Designing a minibinder against a bacterial histidine kinase

This site on a bacterial histidine kinase mixes exposed hydrophobic side chains with charged and polar ones, across several helices and the adjoining loops and strand. A binder has to cover the greasy parts without burying polar groups that have no partner. All the structures and binding effects here come from computation rather than measurement.

Target sequence: MTENQLNTSKGNILVVDDKQENLHLLITMLSKQRYEVRPACSGTQALSAVRSICPDLILLDIMMPQMDGYEVCECLKSYEQTKDIPIIFVSALSETFDKVKAFSVGGVDYITKPFQAEEVLARVKTHLNMHRLQQQLAAQNDKQPNKN

Starting binder, a 94-residue helical protein: MSIREIMLEMIIDLAEEVIDEFEEVLDDPDKDLDELFDALFELIKYMRFMGYDDYAEKMIKVMEKMVEDPKNKDILKELLDILEDVMDEVEDEL

In silico complex, binder last:
């Protein structure tokens, strides 16, 4: 009861990476900041997790077998219900081409491995705040003012 | 100053930073594109946030061309033209 009332301010984050050690690191650092964190270990599991509970933000590894992070992002951007979810790409790939492609498919940001907790937390906070403001602005255009 | 006006001024400041990095790439044949692209990525984030998505898309397409042909002067001029158009449109809103 009380926990549900206090839990609305931080956000629900999906972390997607085919390596368990990376999932564990991201879950640990984000959960310490009181985010609600779900893991997915493949692209198909990520798409299934989004269908089950729509996250507020996705941390998405690029290099995964079968379905890579670019393909996951393109799929999510093709649906109205999921296209606005901010996606931060995470990768060991550091070349300018990889960063350009991340933004080209609709990612909002890019983090290079190995993770630095301060960078991950700062970028997650920034994009959650931007996403929330955009949702509030869209809601204001459609709503009448509240009474009492 | 409104929050919108502050964010529009940030876009101008970031575009000026992109132009500074662009000039350094032109002046130094050994300089890679990393700092220019980092400035462009930051500008694109704010442009998408503020609803300048069409300009952001144009910049990304030029960046894709620059990755394939990094020092092509026609592609570099195309980027500068987009930057000037963005700054003009944002300044008209201010």
């Amino acid at each position: 009861m009380t926990e549900n009332q206090l839990n609305t301010s931080k956000g629900n984050i999906l972390v997607v990476d085919d390596k368990q050690e990376n999932l564990h690191l991201l879950i640990t650092m984000l959960s310490k900041q009181r985010y609600e964190v779900r893991p997915a270990c493949s692209g198909t599991q990520a798409l299934s997790a989004v269908r089950s509970i729509c996250p507020d933000l996705i941390l998405l590894d690029i290099m995964m077998p079968q379905m890579d992070g670019y393909e996951v992002c393109e799929c999510l951007k093709s649906y109205e219900q999921t296209k606005d979810i901010p996606i931060i790409f995470v990768s060991a790939l550091s070349e300018t081409f990889d960063k350009v492609k991340a933004f080209s498919v609709g990612g909002v940001d890019y983090i290079t491995k190995p993770f630095q907790a301060e960078e991950v937390l700062a970028r997650v906070k920034t994009h959650l705040n931007m996403h929330r403001l955009q949702q509030q602005l869209a809601a204001q255009n459609d709503k009448q003012p509240n009474k009492n | 100053m409104s929050i919108r006006e502050i964010m529009l001024e940030m876009i101008i400041d970031l575009a000026e930073e992109v132009i500074d990095e662009f000039e350094e790439v032109l002046d130094d044949p050994d300089k890679d594109l990393d700092e220019l692209f980092d400035a462009l990525f930051e500008l694109i984030k704010y442009m998408r946030f503020m609803g300048y998505d069409d300009y952001a898309e144009k910049m990304i397409k030029v960046m894709e061309k620059m990755v394939e042909d990094p020092k092509n002067k026609d592609i570099l001029k195309e980027l500068l033209d987009i930057l000037e158009d963005v700054m003009d449109e944002v300044e008209d809103e201010l």

Every change is to the binder. Each variant is built on and compared with the reference, meaning the best design so far.

Variant 1. Following F49V, predicted binding is enhanced. On binder helix 2, valine touches the same target residues as phenylalanine: M130, L133 and Q134. The binder's M7 also picks up target L133, and its R48 gains a backbone hydrogen bond to Q134. The smaller side chain may let the helices settle closer. This becomes the reference.

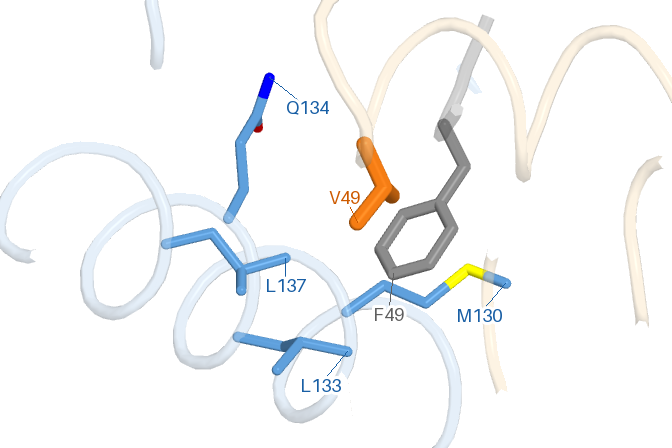
F49V beside target M130, L133, Q134 and L137, with the old side chain gray, the new one orange and target residues blue. The close-ups each come from a single predicted structure, whose polar contacts are dashed; the description keeps to bonds found in a majority of the models.

Variant 2. Predicted binding after V49Q is sharply reduced. Glutamine still touches target M130 and hydrogen-bonds to its backbone, but gives up L133 and Q134, and the binder's R48 loses its bond to Q134. One new polar contact apparently cannot pay for the lost packing. V49 stays.

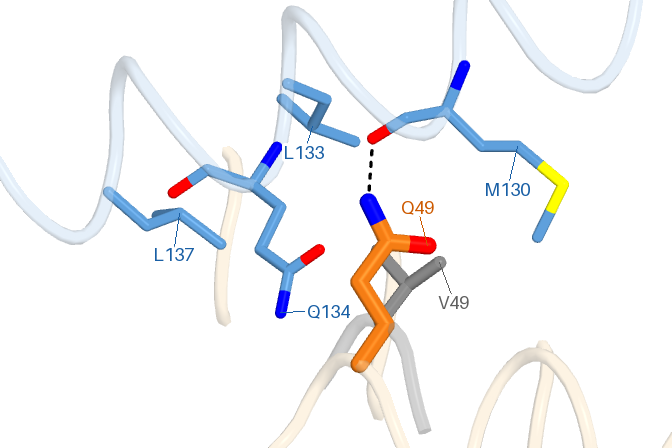
V49Q with target M130, L133, Q134 and L137.

Variant 3. If R4M, Y46H and E64K go in together, the reference is expected to remain much the better binder. Position 4, on helix 1, has no lasting contact either way, and H46 on helix 2 still meets target M130. On helix 3, K64 replaces a hydrogen bond to target S104 with glancing contacts to V100 and S104. That loss is a plausible cause, though not an isolated one.

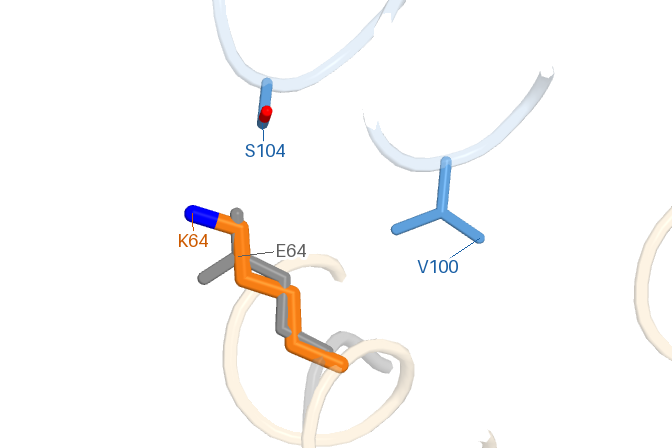
E64K with target V100 and S104.

Variant 4. With K45L, R48K and V49I in place, all on helix 2, the modelled binder falls far short of the reference. K45 had a salt bridge to target D109 and lay against F103, H127 and M130; leucine keeps only H127. K48 loses arginine's hydrogen bonds to the target's F103 and G107 backbone and only brushes Q134. Both I49 and the binder's I3 lose target L133. Any of these losses could contribute.

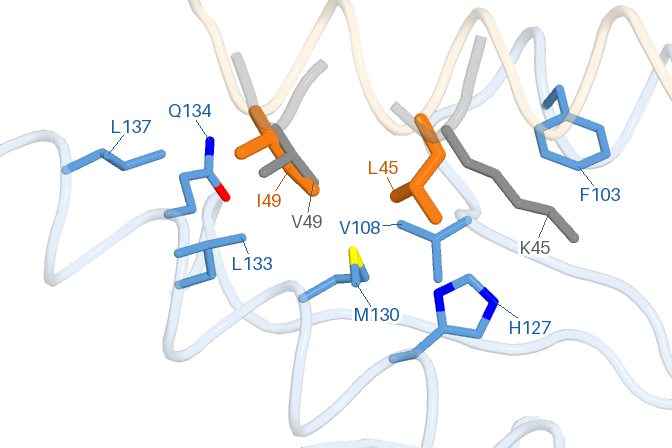
K45L and V49I with target F103, V108, H127, M130, L133, Q134 and L137.

Variant 5. R4K appears to have no effect on predicted binding. Arginine has no consistent partner, and lysine only grazes target L137, as you might expect of a charge-preserving swap at the edge of the interface. R4 stays.

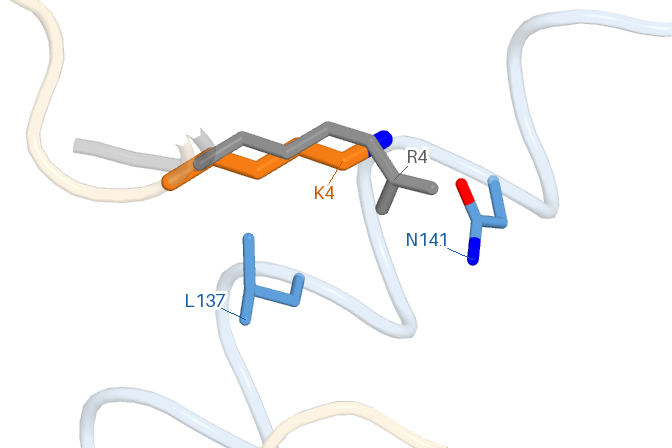
R4K with target L137 and N141.

Variant 6. Following K45L, R48K and E64D, computed binding is reduced. L45 touches target H127 and M130 but loses F103 and the D109 salt bridge. K48 keeps only the backbone bond to Q134, while D64 still reaches S104. New packing by binder M7 on target M130, and V67 on V100, evidently does not compensate. The polar contacts lost at 45 and 48 are again suspects, and the reference stands.

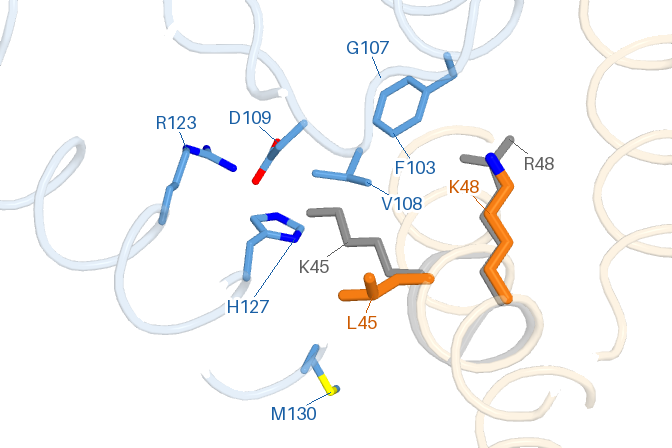
K45L and R48K with target F103, G107, V108, D109, R123, H127 and M130.

Variant 7. Predicted binding after D27E is essentially unchanged. This helix 1 position keeps its charge and engages the target with neither side chain, so the extra methylene has little to offer. The change is not kept.

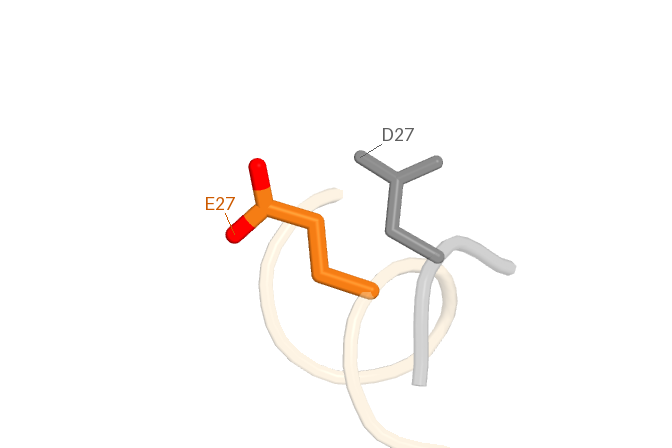
D27E, with no target residue close enough to draw.

Variant 8. If D38E and A56Y are made, the variant is predicted to outperform the reference. Like the aspartate before it, E38 on helix 2 only skims target K99. Position 56 on helix 3 has no stable contact before or after, and the binder's K45 loses target F103. These contacts don't explain the gain. Both changes carry forward.

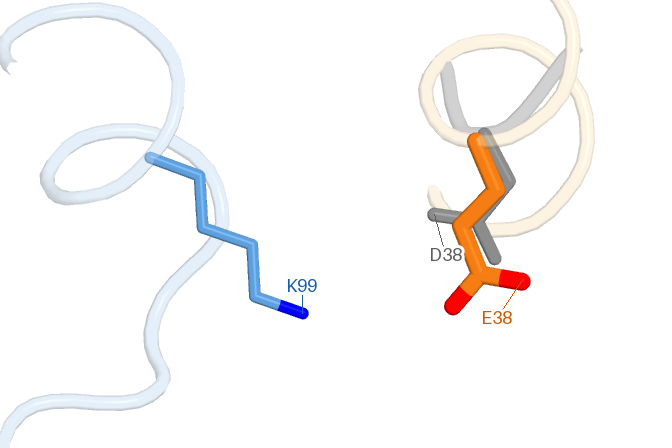
D38E with target K99.

Variant 9. With M7I, D34L and F37L in place, the binder is predicted to underperform the reference badly. No reliable bound arrangement emerges, so the new contacts are unknown. In the reference, M7 rests on target L133, while on helix 2, D34 hydrogen-bonds to T96 and F37 covers T96 and V100. Disturbing both ends of the interface at once may be too much.

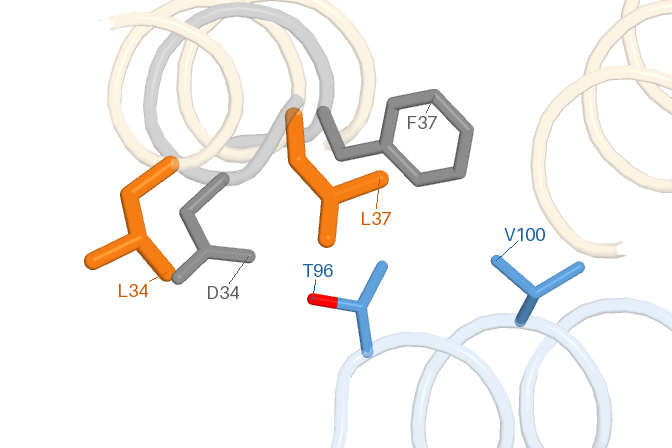
F37L and D34L, laid onto the reference pose, with target T96 and V100.

Variant 10. F37Y, F41L and D53W together appear to impair predicted binding severely, and the binder again cannot be placed with confidence. D53 on helix 3 had no regular partner, but the two phenylalanines covered target T96, K99, V100 and F103. Adding a hydroxyl to one ring and removing the other could spoil that largely nonpolar fit, although an effect of W53 cannot be excluded. None is kept.

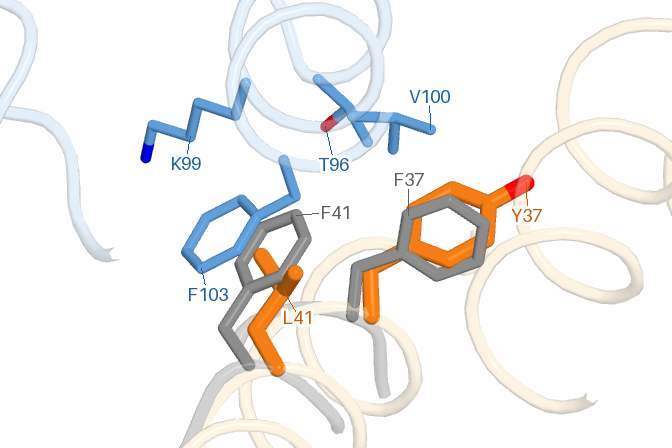
F41L and F37Y with target T96, K99, V100 and F103.

Variant 11. Following I44L, Y52W and M87I, predicted binding is enhanced. L44 on helix 2 reaches target F103, which isoleucine did not, perhaps because leucine branches farther from the backbone. Binder K45 regains F103, and I3 meets target L137 as M50 leaves it. Positions 52, in a loop, and 87, on helix 4, still have no persistent target contact. L44 is the most direct explanation, but it is not tested alone. All three enter the reference.

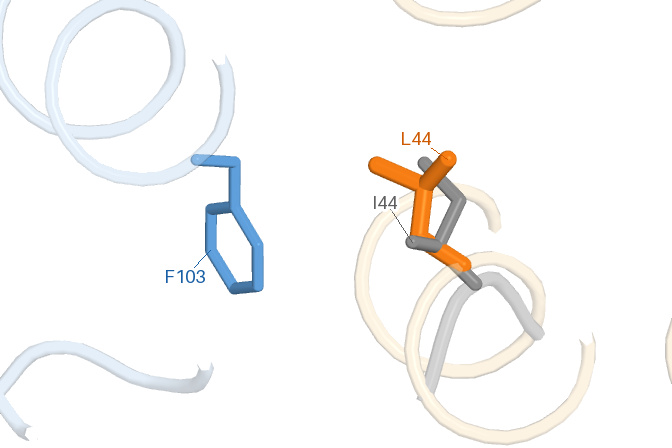
I44L with target F103.

Variant 12. Predicted binding after E64D alone is greatly reduced. The shorter acid loses the hydrogen bond to target S104, only grazing it and V100, and binder M7 comes off target L133. Aspartate did make that bond in variant 6, so its reach is probably marginal and dependent on the surrounding residues. E64 stays.

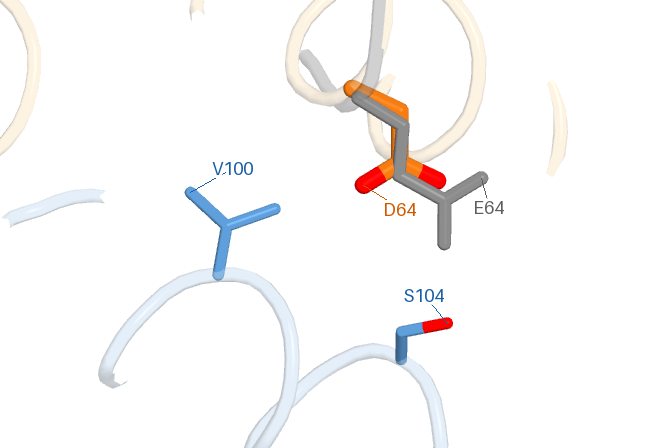
E64D with target V100 and S104.

Variant 13. If D34K and R48A go ahead, the reference is expected to bind far better, and the variant has no dependable docked position. D34 had hydrogen-bonded to target T96. R48 in this reference lies against target V108, near the like charge of K77, and bonds through its backbone to Q134. Reversing one charge and truncating the other side chain could each be costly.

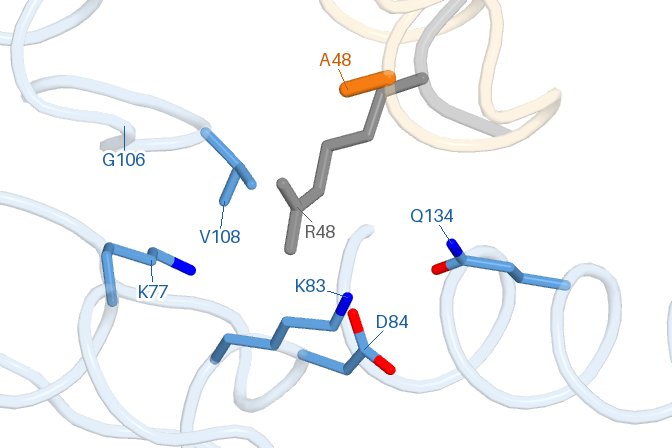
R48A with target K77, K83, D84, G106, V108 and Q134.

Variant 14. With Y55F in place, the binder roughly matches the reference in predicted binding. The tyrosine on helix 3 has no sustained target contact, and phenylalanine only brushes target K147, so the hydroxyl seems to matter little. Y55 is retained.

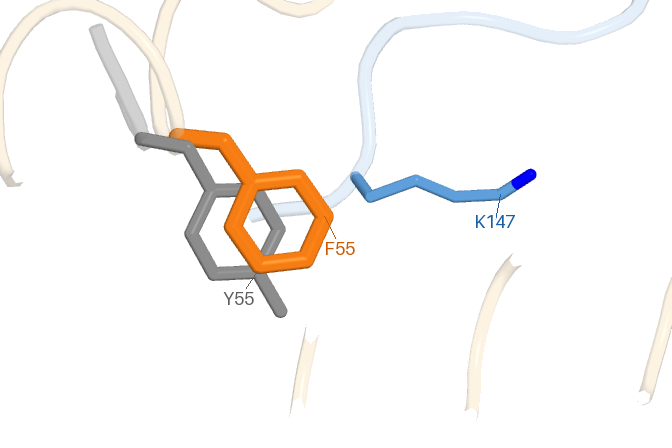
Y55F with target K147.

Variant 15. R4K, L26V and D34E appear to leave predicted binding about the same. K4 skims target L137 and N141, as arginine does in this reference, and also N146. Position 26 on helix 1 stays out of contact. E34 loses the hydrogen bond to target T96, which suggests that bond is dispensable here. The reference is unchanged.

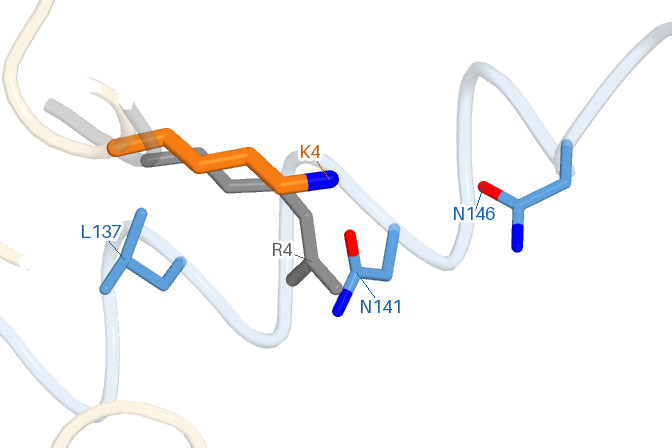
R4K with target L137, N141 and N146.

The best design overall is variant 11, carrying D38E, I44L, F49V, Y52W, A56Y and M87I. It is predicted to bind far better than the start, with a confidently modelled interface. In its final model, E38 forms a salt bridge with target K99 and Y56 hydrogen-bonds to the target's F103 backbone, neither of which was evident when those changes first went in.

Final sequence: MSIREIMLEMIIDLAEEVIDEFEEVLDDPDKDLDELFEALFELLKYMRVMGWDDYYEKMIKVMEKMVEDPKNKDILKELLDILEDVIDEVEDEL

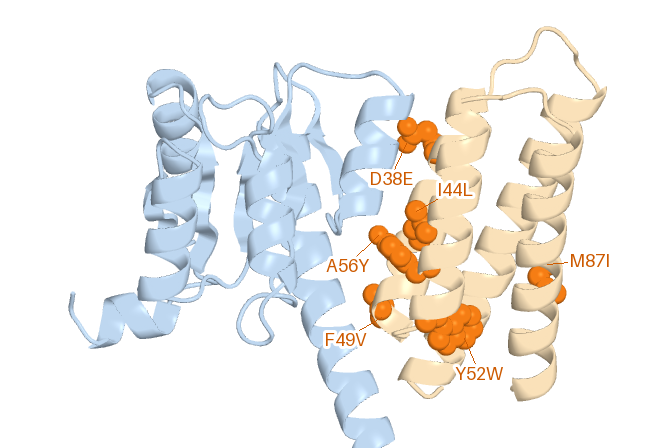
The whole final complex, with the target pale blue, the binder pale orange and side chains that differ from the start as orange spheres.

So what does this target want? The predictions favor nonpolar cover for its T96, F97, V100 and F103 surface, supplied by the binder's F37, F41, L44, I60, M63 and V67. At target M130, L133 and L137, they favor a compact valine at binder position 49, accompanied by I3, M7 and Y46.

Around that packing, the favored designs use long polar side chains: E64 for target S104, K45 for D109, R48 beside the loop around G107, and E38 for K99. Only the case for E64 rests on a single change. Binder positions 4, 27 and 55 tolerate conservative swaps.

The clearest things to avoid are glutamine at 49 and a shortened acid at 64. Replacing K45, R48, F37 or F41 also looks risky, though those were only altered in combination with other changes.